# Mutating a helical minibinder against a UPF0102 protein

The target is the UPF0102 protein CLV62_102138 from Bacteroidota.

Target sequence: MAEHNDLGKRGEDLAEDYLRKNGYRIMERNWGCEKYEIDIIASNSEFIVFVEVKTRTSDHWGNPEEAVSKTKIKRIVQAADFYLKEYDIETPARFDVIAIVINKKTQEIDHIEDAFWSPVN

Starting design, a 91-residue minibinder: SRQIREFLKILDKYYKIVMKALKEAKDSEEEKRFVEEIKEKLFKELDEFAKKANPFIRELIKDLKEKVDHPHLLIIIQALIASLSYYLEQQ

Predicted structure:
């Protein structure tokens, strides 16, 4: 079913709008060198921010697959390192999660700043 | 390295407890109640561990306690476990 992919795309659009309203400039969407690994790359006056967007339809926390896995963190960190070097960016990096609930009753957006970190930085 | 592994054991224990509680909860009210009870126990155990922890782990505990809330407890715990596990692999 394409419904799951549509939900993720809606979540990313909402996350972008949220970030713009909160003073971030959007630099990239769905970015990666060989395979995209980073949902949103944004910046503000202090940080360049690599954002993972997690979207679901239930306000229940019953699905552990919605968590950010070690494998996913590794991929995001590697892609971020490449981006920083490719564009010669010296701005401090931050890794965020934006968690979104979308259903018929609610649309909730929670921005978890500095949700994970790179062991090499 | 020894203290990071001990910290991971605490985090993994509570990750499993939260997972079980979320699967057993009947509705969002019960989920909130279970998560708050688990959070209180987690913080108490982390406070005990922090007494002997190095500055790096103490800062991680402080950050965890500031970020943890009902809808995000599982995500935050999992992200920290994943980050620390990856850190240990690079040592």
């Amino acid at each position: 079913m394409a419904e799951h992919n549509d939900l993720g795309k809606r979540g990313e659009d909402l996350a972008e709008d949220y970030l713009r309203k909160n003073g971030y400039r959007i630099m990239e969407r769905n970015w990666g060198c060989e395979k995209y690994e980073i949902d949103i790359i944004a910046s503000n006056s202090e940080f360049i921010v690599f954002v993972e967007v997690k979207t679901r339809t239930s306000d229940h926390w019953g699905n552990p697959e919605e968590a950010v896995s070690k494998t996913k963190i590794k991929r995001i960190v590697q892609a971020a390192d490449f981006y920083l070097k490719e564009y010669d960016i010296e701005t401090p990096a931050r890794f965020d999660v934006i968690a979104i609930v979308i259903n018929k009753k609610t649309q909730e957006i929670d921005h978890i700043e500095d949700a994970f970190w790179s062991p090499v930085n | 390295s020894r203290q990071i592994r001990e910290f991971l054991k605490i985090l993994d224990k509570y990750y499993k407890i939260v997972m079980k509680a979320l699967k057993e909860a009947k509705d969002s009210e019960e989920e909130k109640r279970f998560v708050e009870e688990i959070k209180e126990k987690l913080f108490k155990e982390l406070d005990e561990f922090a007494k002997k922890a190095n500055p790096f782990i103490r800062e991680l505990i402080k950050d965890l306690k500031e970020k943890v809330d009902h809808p995000h407890l599982l995500i935050i715990i999992q992200a920290l476990i994943a980050s620390l596990s990856y850190y240990l692999e690079q040592q």

All structures and effects described here come from prediction and may not reflect real binding.

The binder's fourth helix lies along the target, with Ala82 against target Lys70 and Ile73, and Glu89 in a salt bridge with that lysine. Binder Phe56, Leu60, Ser83, Leu84 and Tyr87 gather around target Trp117, while binder Leu22, Pro71 and Ile75 meet target Trp61. Binder Lys67 and His72 hydrogen-bond to the target's Asp114 backbone and Asp110, respectively. This design is the first running best.

## Mutant 1: S28A/I75K/L80N

Here S28A/I75K/L80N lowers predicted binding. The mutant has no reliable placement on the target. In helix 4, Ile75 had packed on target Trp61 and Leu80 had grazed target Trp117, while Ser28 in helix 2 only brushed target Asp59. Polar replacements beside the tryptophans may be responsible, but no mutation is isolated.

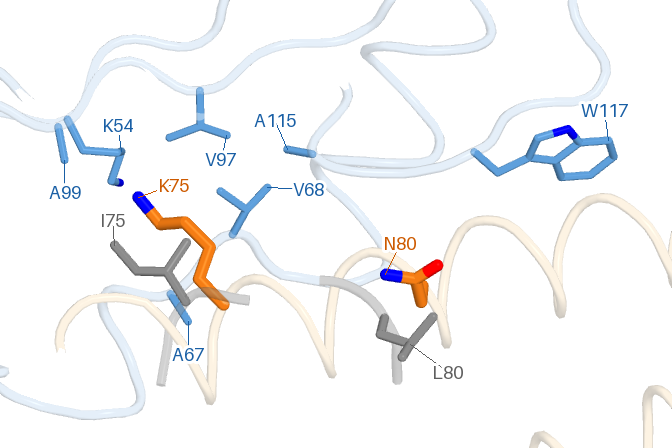
I75K and L80N with target Lys54, Val68 and Trp117, showing old side chains in gray, new ones in orange and target residues in blue. Each close-up shows one of several predicted models, with close polar atoms joined by dashes; the text counts only contacts that most of the models share.

## Mutant 2: Y15K/L73T/A82N

The binder with Y15K/L73T/A82N is a stronger predicted hit than the running best. Where Ala82 only packed, Asn82 hydrogen-bonds to the backbone of target Val68 and rests on target Ser69 and Lys70. An amide suits such exposed loop backbone. Lys15 in helix 1 packs on target Pro64, which the tyrosine only skimmed, and loop position 73 makes no lasting contact either way. The credit cannot be divided, and all three mutations carry forward.

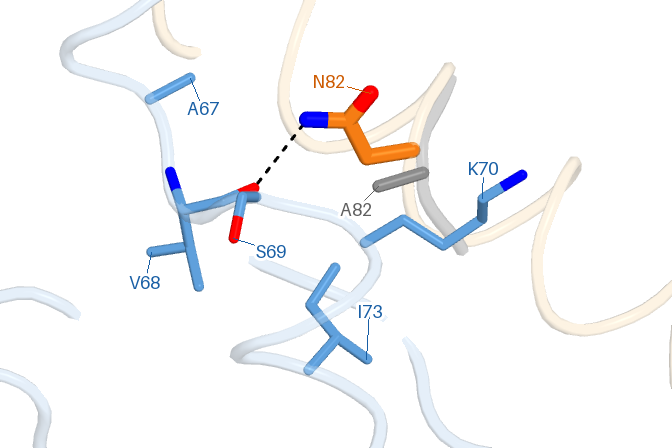
A82N beside target Val68, Ser69, Lys70 and Ile73.

## Mutant 3: K15S/V68A/N82A

Binding-wise, the K15S/V68A/N82A variant is predicted to be impaired. Ala82 returns to target Lys70 and Ile73 without the backbone hydrogen bond, and Ser15 loses target Pro64. Binder position 68, in helix 3, has no steady target contact before or after. Either loss could contribute.

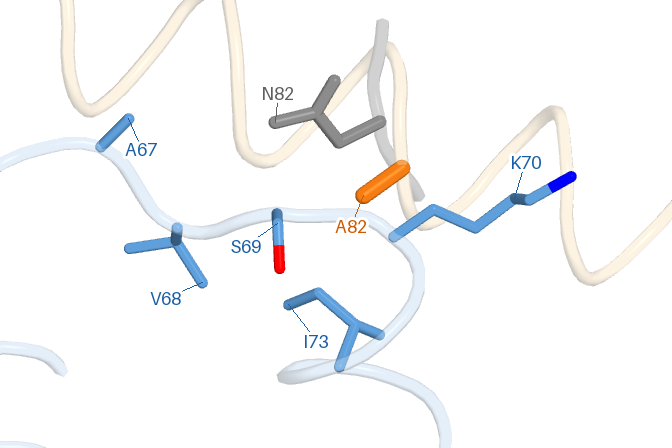
N82A beside target Val68, Ser69, Lys70 and Ile73.

## Mutant 4: L74T

Against this target, the L74T variant is modelled to bind about as well as the running best. Threonine in helix 4 keeps the leucine's packing on target Gly62 and Pro64 but loses target Asn63. A smaller, more polar side chain seems adequate against this loop. Leu74 stays.

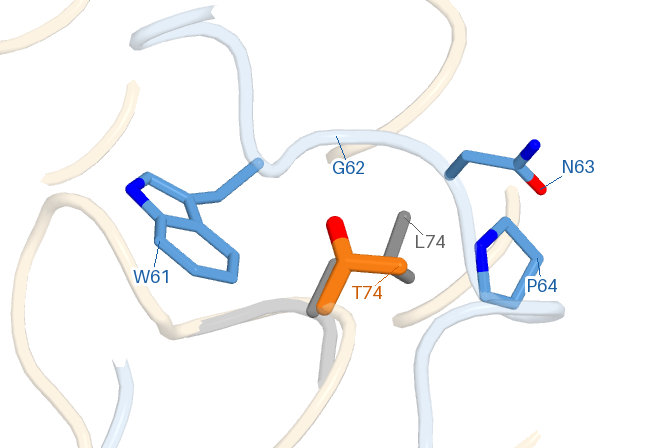
L74T beside target Gly62, Asn63 and Pro64.

## Mutant 5: F56W/A79E

Here F56W/A79E reduces computed binding. Trp56 packs on target Trp117, as the phenylalanine did. Ala79 had lightly touched target Ala67, Ile73, Ala115 and Phe116; Glu79 packs on Ala67 and hydrogen-bonds to the target's Val68 backbone. Meanwhile, binder Ile76 loses target Ile112. A charge in these nonpolar surroundings may cost more than the bond returns, though Trp56 could also contribute.

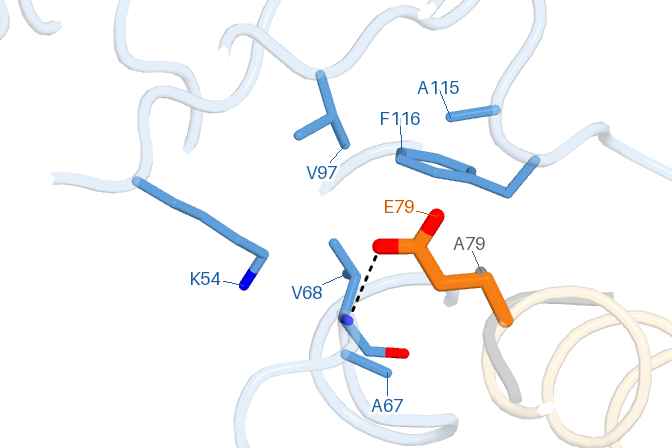
A79E among target Ala67, Val68, Ala115 and Phe116.

## Mutant 6: E89V

The binder with E89V is a far weaker predicted hit than the running best. No dependable complex emerges. Glu89, near the end of helix 4, had packed on target Lys70 and formed a salt bridge with it. Valine has neither the reach nor the charge, which suggests that this pairing helps anchor the helix.

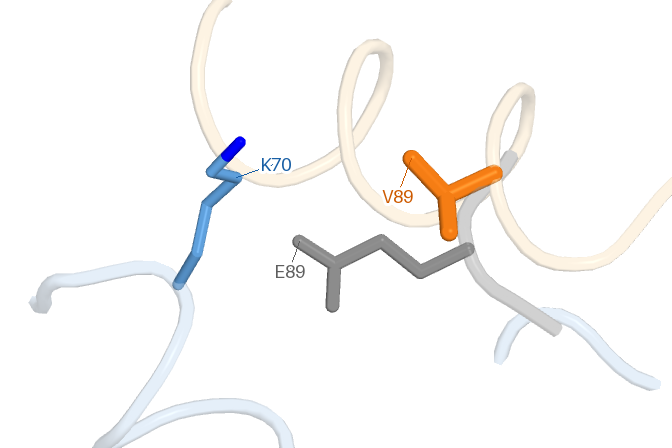
E89V beside target Lys70.

## Mutant 7: F56L/K67H/Q78S

Predicted binding of the F56L/K67H/Q78S variant is impaired. Leu56 still packs on target Trp117. His67 in helix 3 hydrogen-bonds to the backbone of target Glu113, giving up the lysine's hold on Asp114. Ser78 in helix 4 only grazes target Ala67, whereas glutamine packed on it and on Pro64. The shorter side chains may simply reach less well.

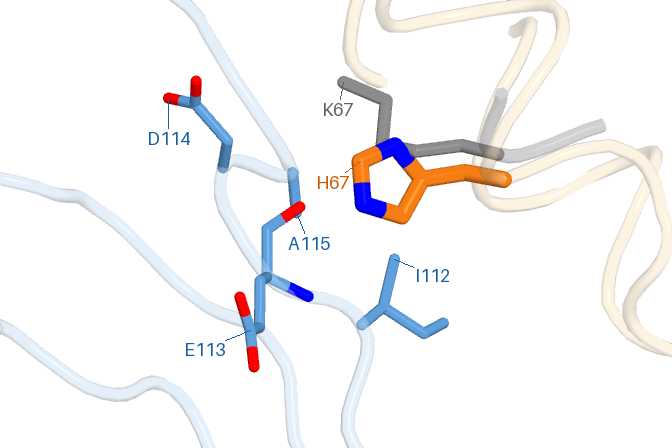
K67H beside target Glu113 and Asp114.

## Mutant 8: K67Q/P71W/Q78M

The K67Q/P71W/Q78M variant is expected to bind far worse than the running best. Its position on the target is uncertain. The mutations remove the positive charge beside target Asp114, put a bulky ring where loop residue Pro71 met target Trp61, and take away the amide near target Pro64 and Ala67. Their effects cannot be separated.

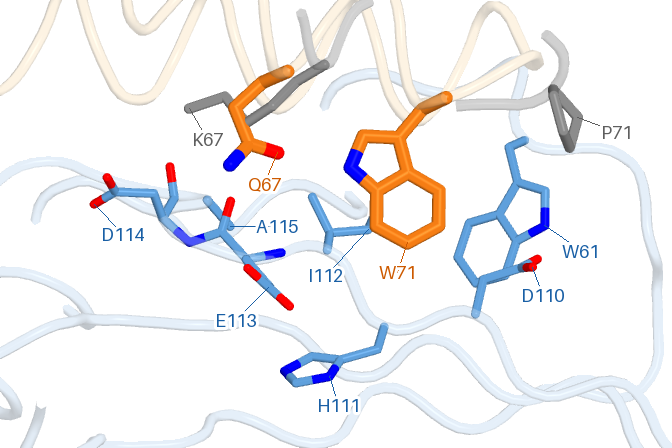
K67Q and P71W laid onto the earlier design's pose, with target Trp61, Asp110 and Asp114.

## Mutant 9: N82Q

Here N82Q weakens modelled binding. The pose shifts, and Gln82 packs on target Lys70 and Ile73 without the hydrogen bond to target Val68. Binder Pro71 and His72 also lose target Trp61. Glutamine carries the same amide one carbon farther out, so asparagine's length appears to matter.

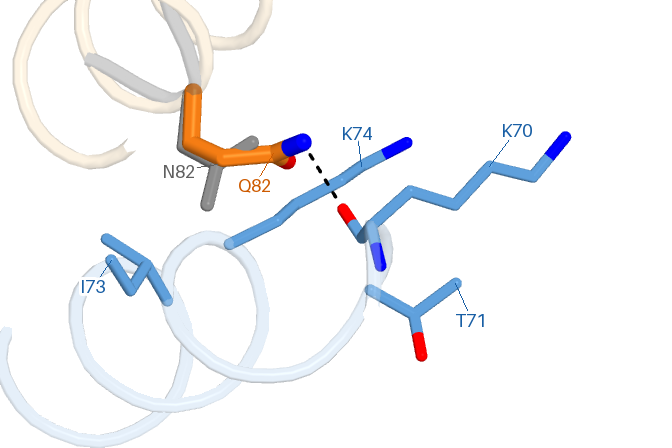
N82Q beside target Lys70 and Ile73, with the old binder laid onto the new pose.

## Mutant 10: L22I/L60V

The binder with L22I/L60V is predicted to be a comparable hit to the running best. Ile22 in helix 1 packs on target Gly62, in a loop the leucine only brushed, and Val60 in helix 3 keeps target Trp117. These conservative hydrophobic swaps seem tolerated, but neither is retained.

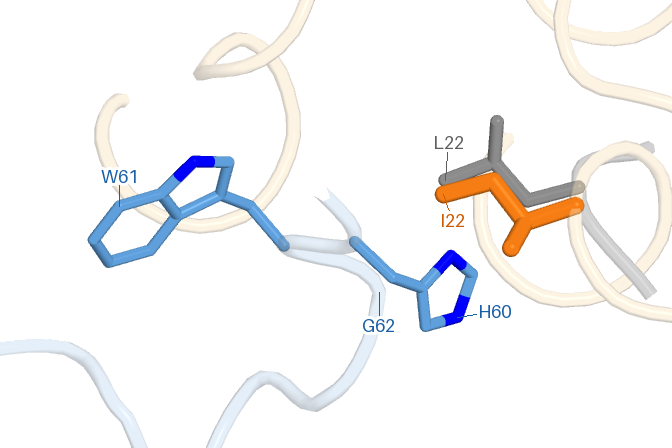
L22I beside target His60, Trp61 and Gly62.

## Mutant 11: Y86F

Binding-wise, the Y86F variant is essentially unchanged in the prediction. Phe86 in helix 4 still packs on target Lys70, Ile73 and Lys74, trading target Val77 and Pro119 for Ser118. The hydroxyl apparently adds little, and the running best stands.

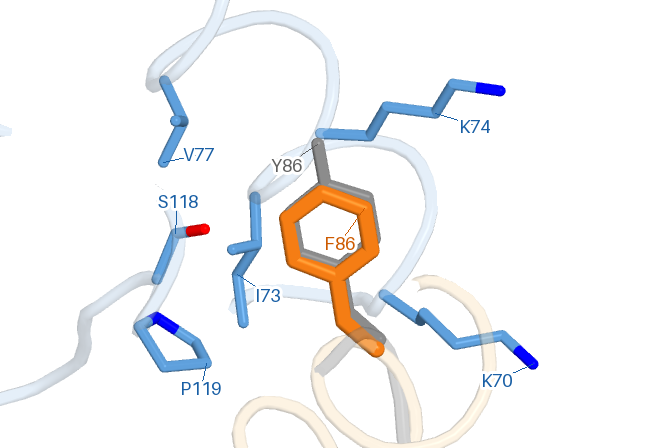
Y86F among target Lys70, Ile73, Lys74, Ser118 and Pro119.

## Mutant 12: N82K

The N82K variant is computed to be a far worse binder than the running best. It finds no convincing position. Lysine replaces the short amide bonded to the target's Val68 backbone with a long, positive side chain next to target Lys70. Poor fit and repulsion are both plausible causes.

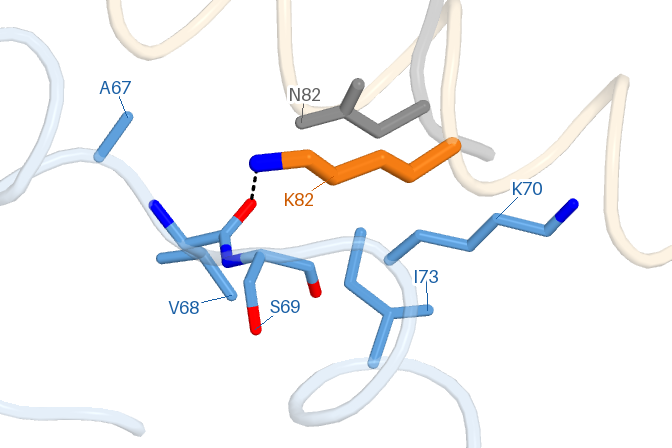
N82K beside target Val68, Ser69 and Lys70.

## Mutant 13: K67E

Here K67E sharply lowers predicted binding. The complex cannot be modelled with confidence. Lys67 had packed on target Asp114 and donated a hydrogen bond to its backbone. Glutamate cannot donate that bond and is probably repelled by target Glu113 and Asp114.

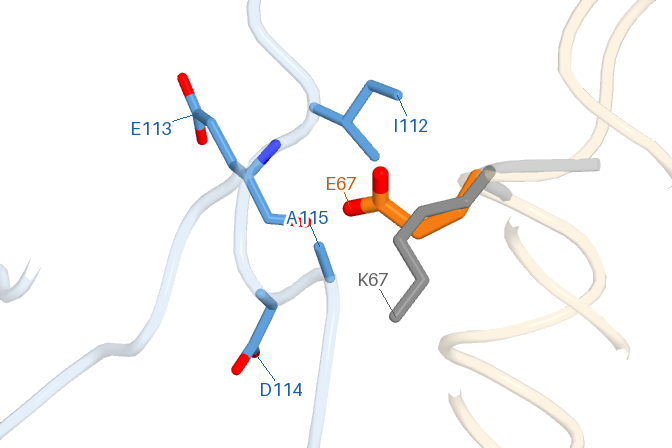
K67E laid onto the earlier design's pose, beside target Glu113 and Asp114.

## Mutant 14: E31P/F56D

The binder with E31P/F56D is a much weaker predicted hit than the running best. No trustworthy pose remains. Proline removes Glu31's hydrogen bond to target His60 and may distort helix 2. Aspartate puts a charge where Phe56 packed on target Trp117. Either could be enough.

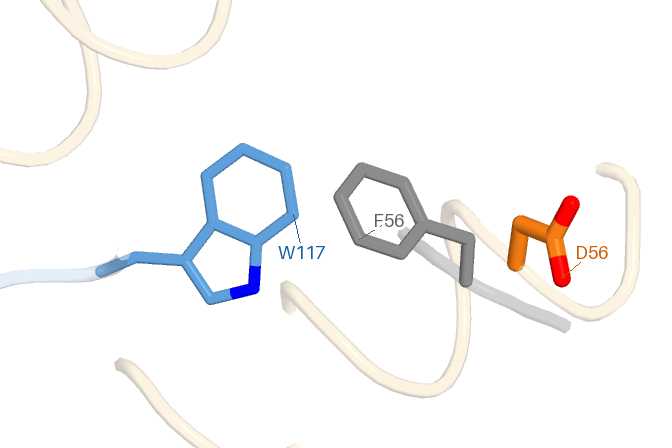
F56D laid onto the earlier design's pose, beside target Trp117.

## Mutant 15: Y86V

In predicted binding, the Y86V variant is improved. Val86 keeps target Lys70 and Lys74 but gives up the tyrosine's contacts with target Ile73, Val77 and Pro119. Binder Glu89 now forms salt bridges with both lysines. Since phenylalanine made little difference, removing the ring may be what lets this pairing form. Y86V carries forward.

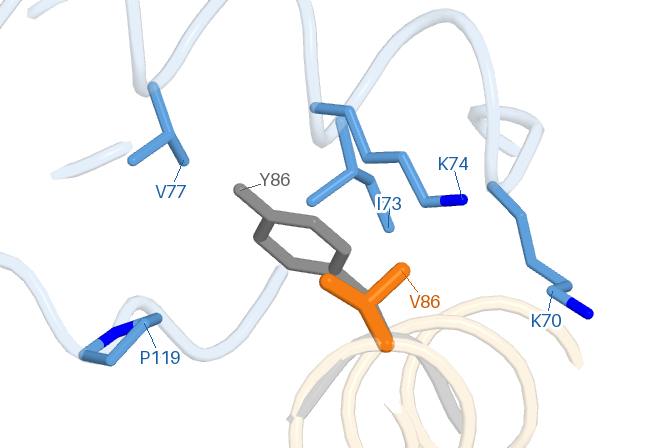
Y86V among target Lys70, Ile73, Lys74, Val77 and Pro119.

## Mutant 16: E31K/K67N/E89K

The E31K/K67N/E89K variant is expected to be a far poorer binder than the running best. Its placement is unresolved. Lys89 reverses the charge that paired with target Lys70 and Lys74, Asn67 shortens and neutralizes the side chain that reached target Asp114, and Lys31 replaces the partner of target His60. The result agrees with the single mutants at 67 and 89 but says little about 31.

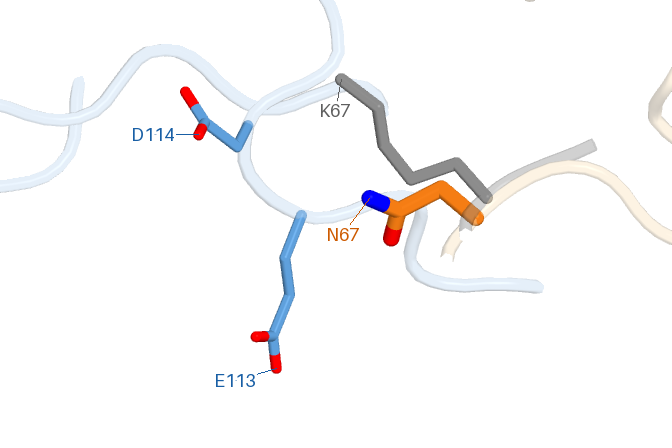
K67N laid onto the earlier design's pose, beside target Glu113 and Asp114.

## Mutant 17: P71A/H72K

Here P71A/H72K greatly raises predicted binding. The pose shifts, and both loop positions leave target Trp61. Ala71 only grazes target Asp110. Lys72 packs on that aspartate and hydrogen-bonds to it through its own backbone, while the histidine's contact with target Ile112 disappears. Elsewhere, binder Glu31 trades target His60 for a salt bridge with Arg56, and binder Lys23 meets target Pro64 as Lys15 and Met19 leave it.

Removing the proline may let the loop settle against the target's strand, with lysine suiting its acidic surface, but neither mutation is tested alone. Both are kept.

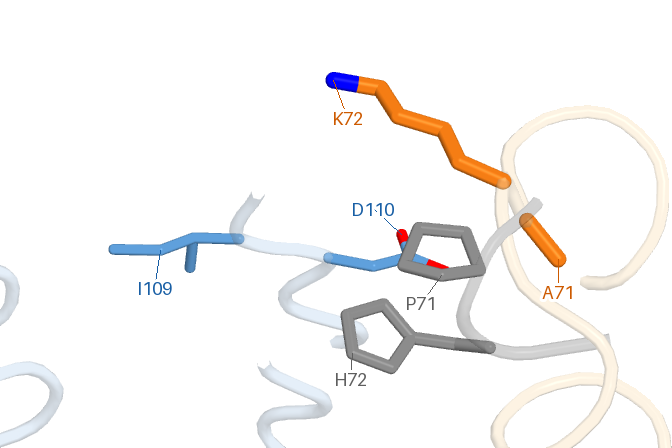
P71A and H72K beside target Ile109 and Asp110, with the old binder laid onto the new pose.

## The final design

Mutant 17 is the overall best, carrying Y15K/P71A/H72K/L73T/A82N/Y86V. It has a confidently modelled interface and is predicted to bind far better than the starting design.

Final sequence: SRQIREFLKILDKYKKIVMKALKEAKDSEEEKRFVEEIKEKLFKELDEFAKKANPFIRELIKDLKEKVDHAKTLIIIQALINSLSVYLEQQ

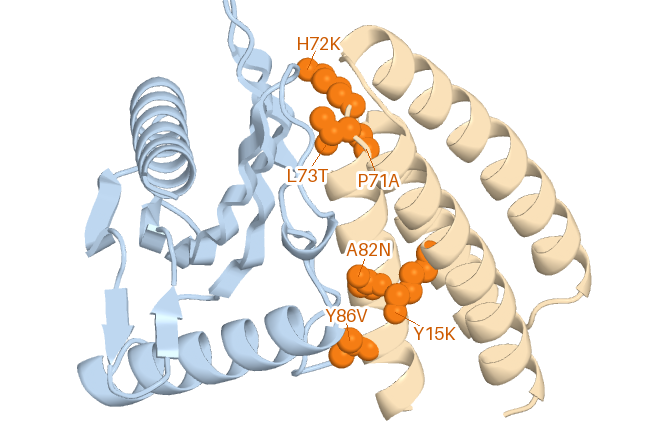
The whole final complex, with the target pale blue, the binder pale orange and side chains that differ from the start as orange spheres.

## What this target wants

The predictions favor complementary charges, with the clearest evidence from single mutants. Binder Glu89 supplies an acid for target Lys70, and binder Lys67 a long, positive side chain for target Asp114, with which it forms a salt bridge in the final pose. Between these sites, position 82 does best as asparagine, bonded to the target's Val68 backbone. At 86, valine is preferred to an aromatic ring.

The favored binder loop is Ala71, Lys72 and Thr73, with the last two hydrogen-bonding to target Asp110. In this pose, binder Ile75 and Ile76 cover the target's strands around Ala99, and binder Leu64, Leu80, Leu84 and Tyr87 pack on target Trp117, whose backbone bonds to binder Ser83. These roles rest mainly on the modelled structure.

The predictions argue against losing the acid at 89, reversing the charge at 67, or lengthening 82 to glutamine or lysine. Polar or charged replacements at 56, 75, 79 and 80 also look unfavorable, though they appear only alongside other mutations.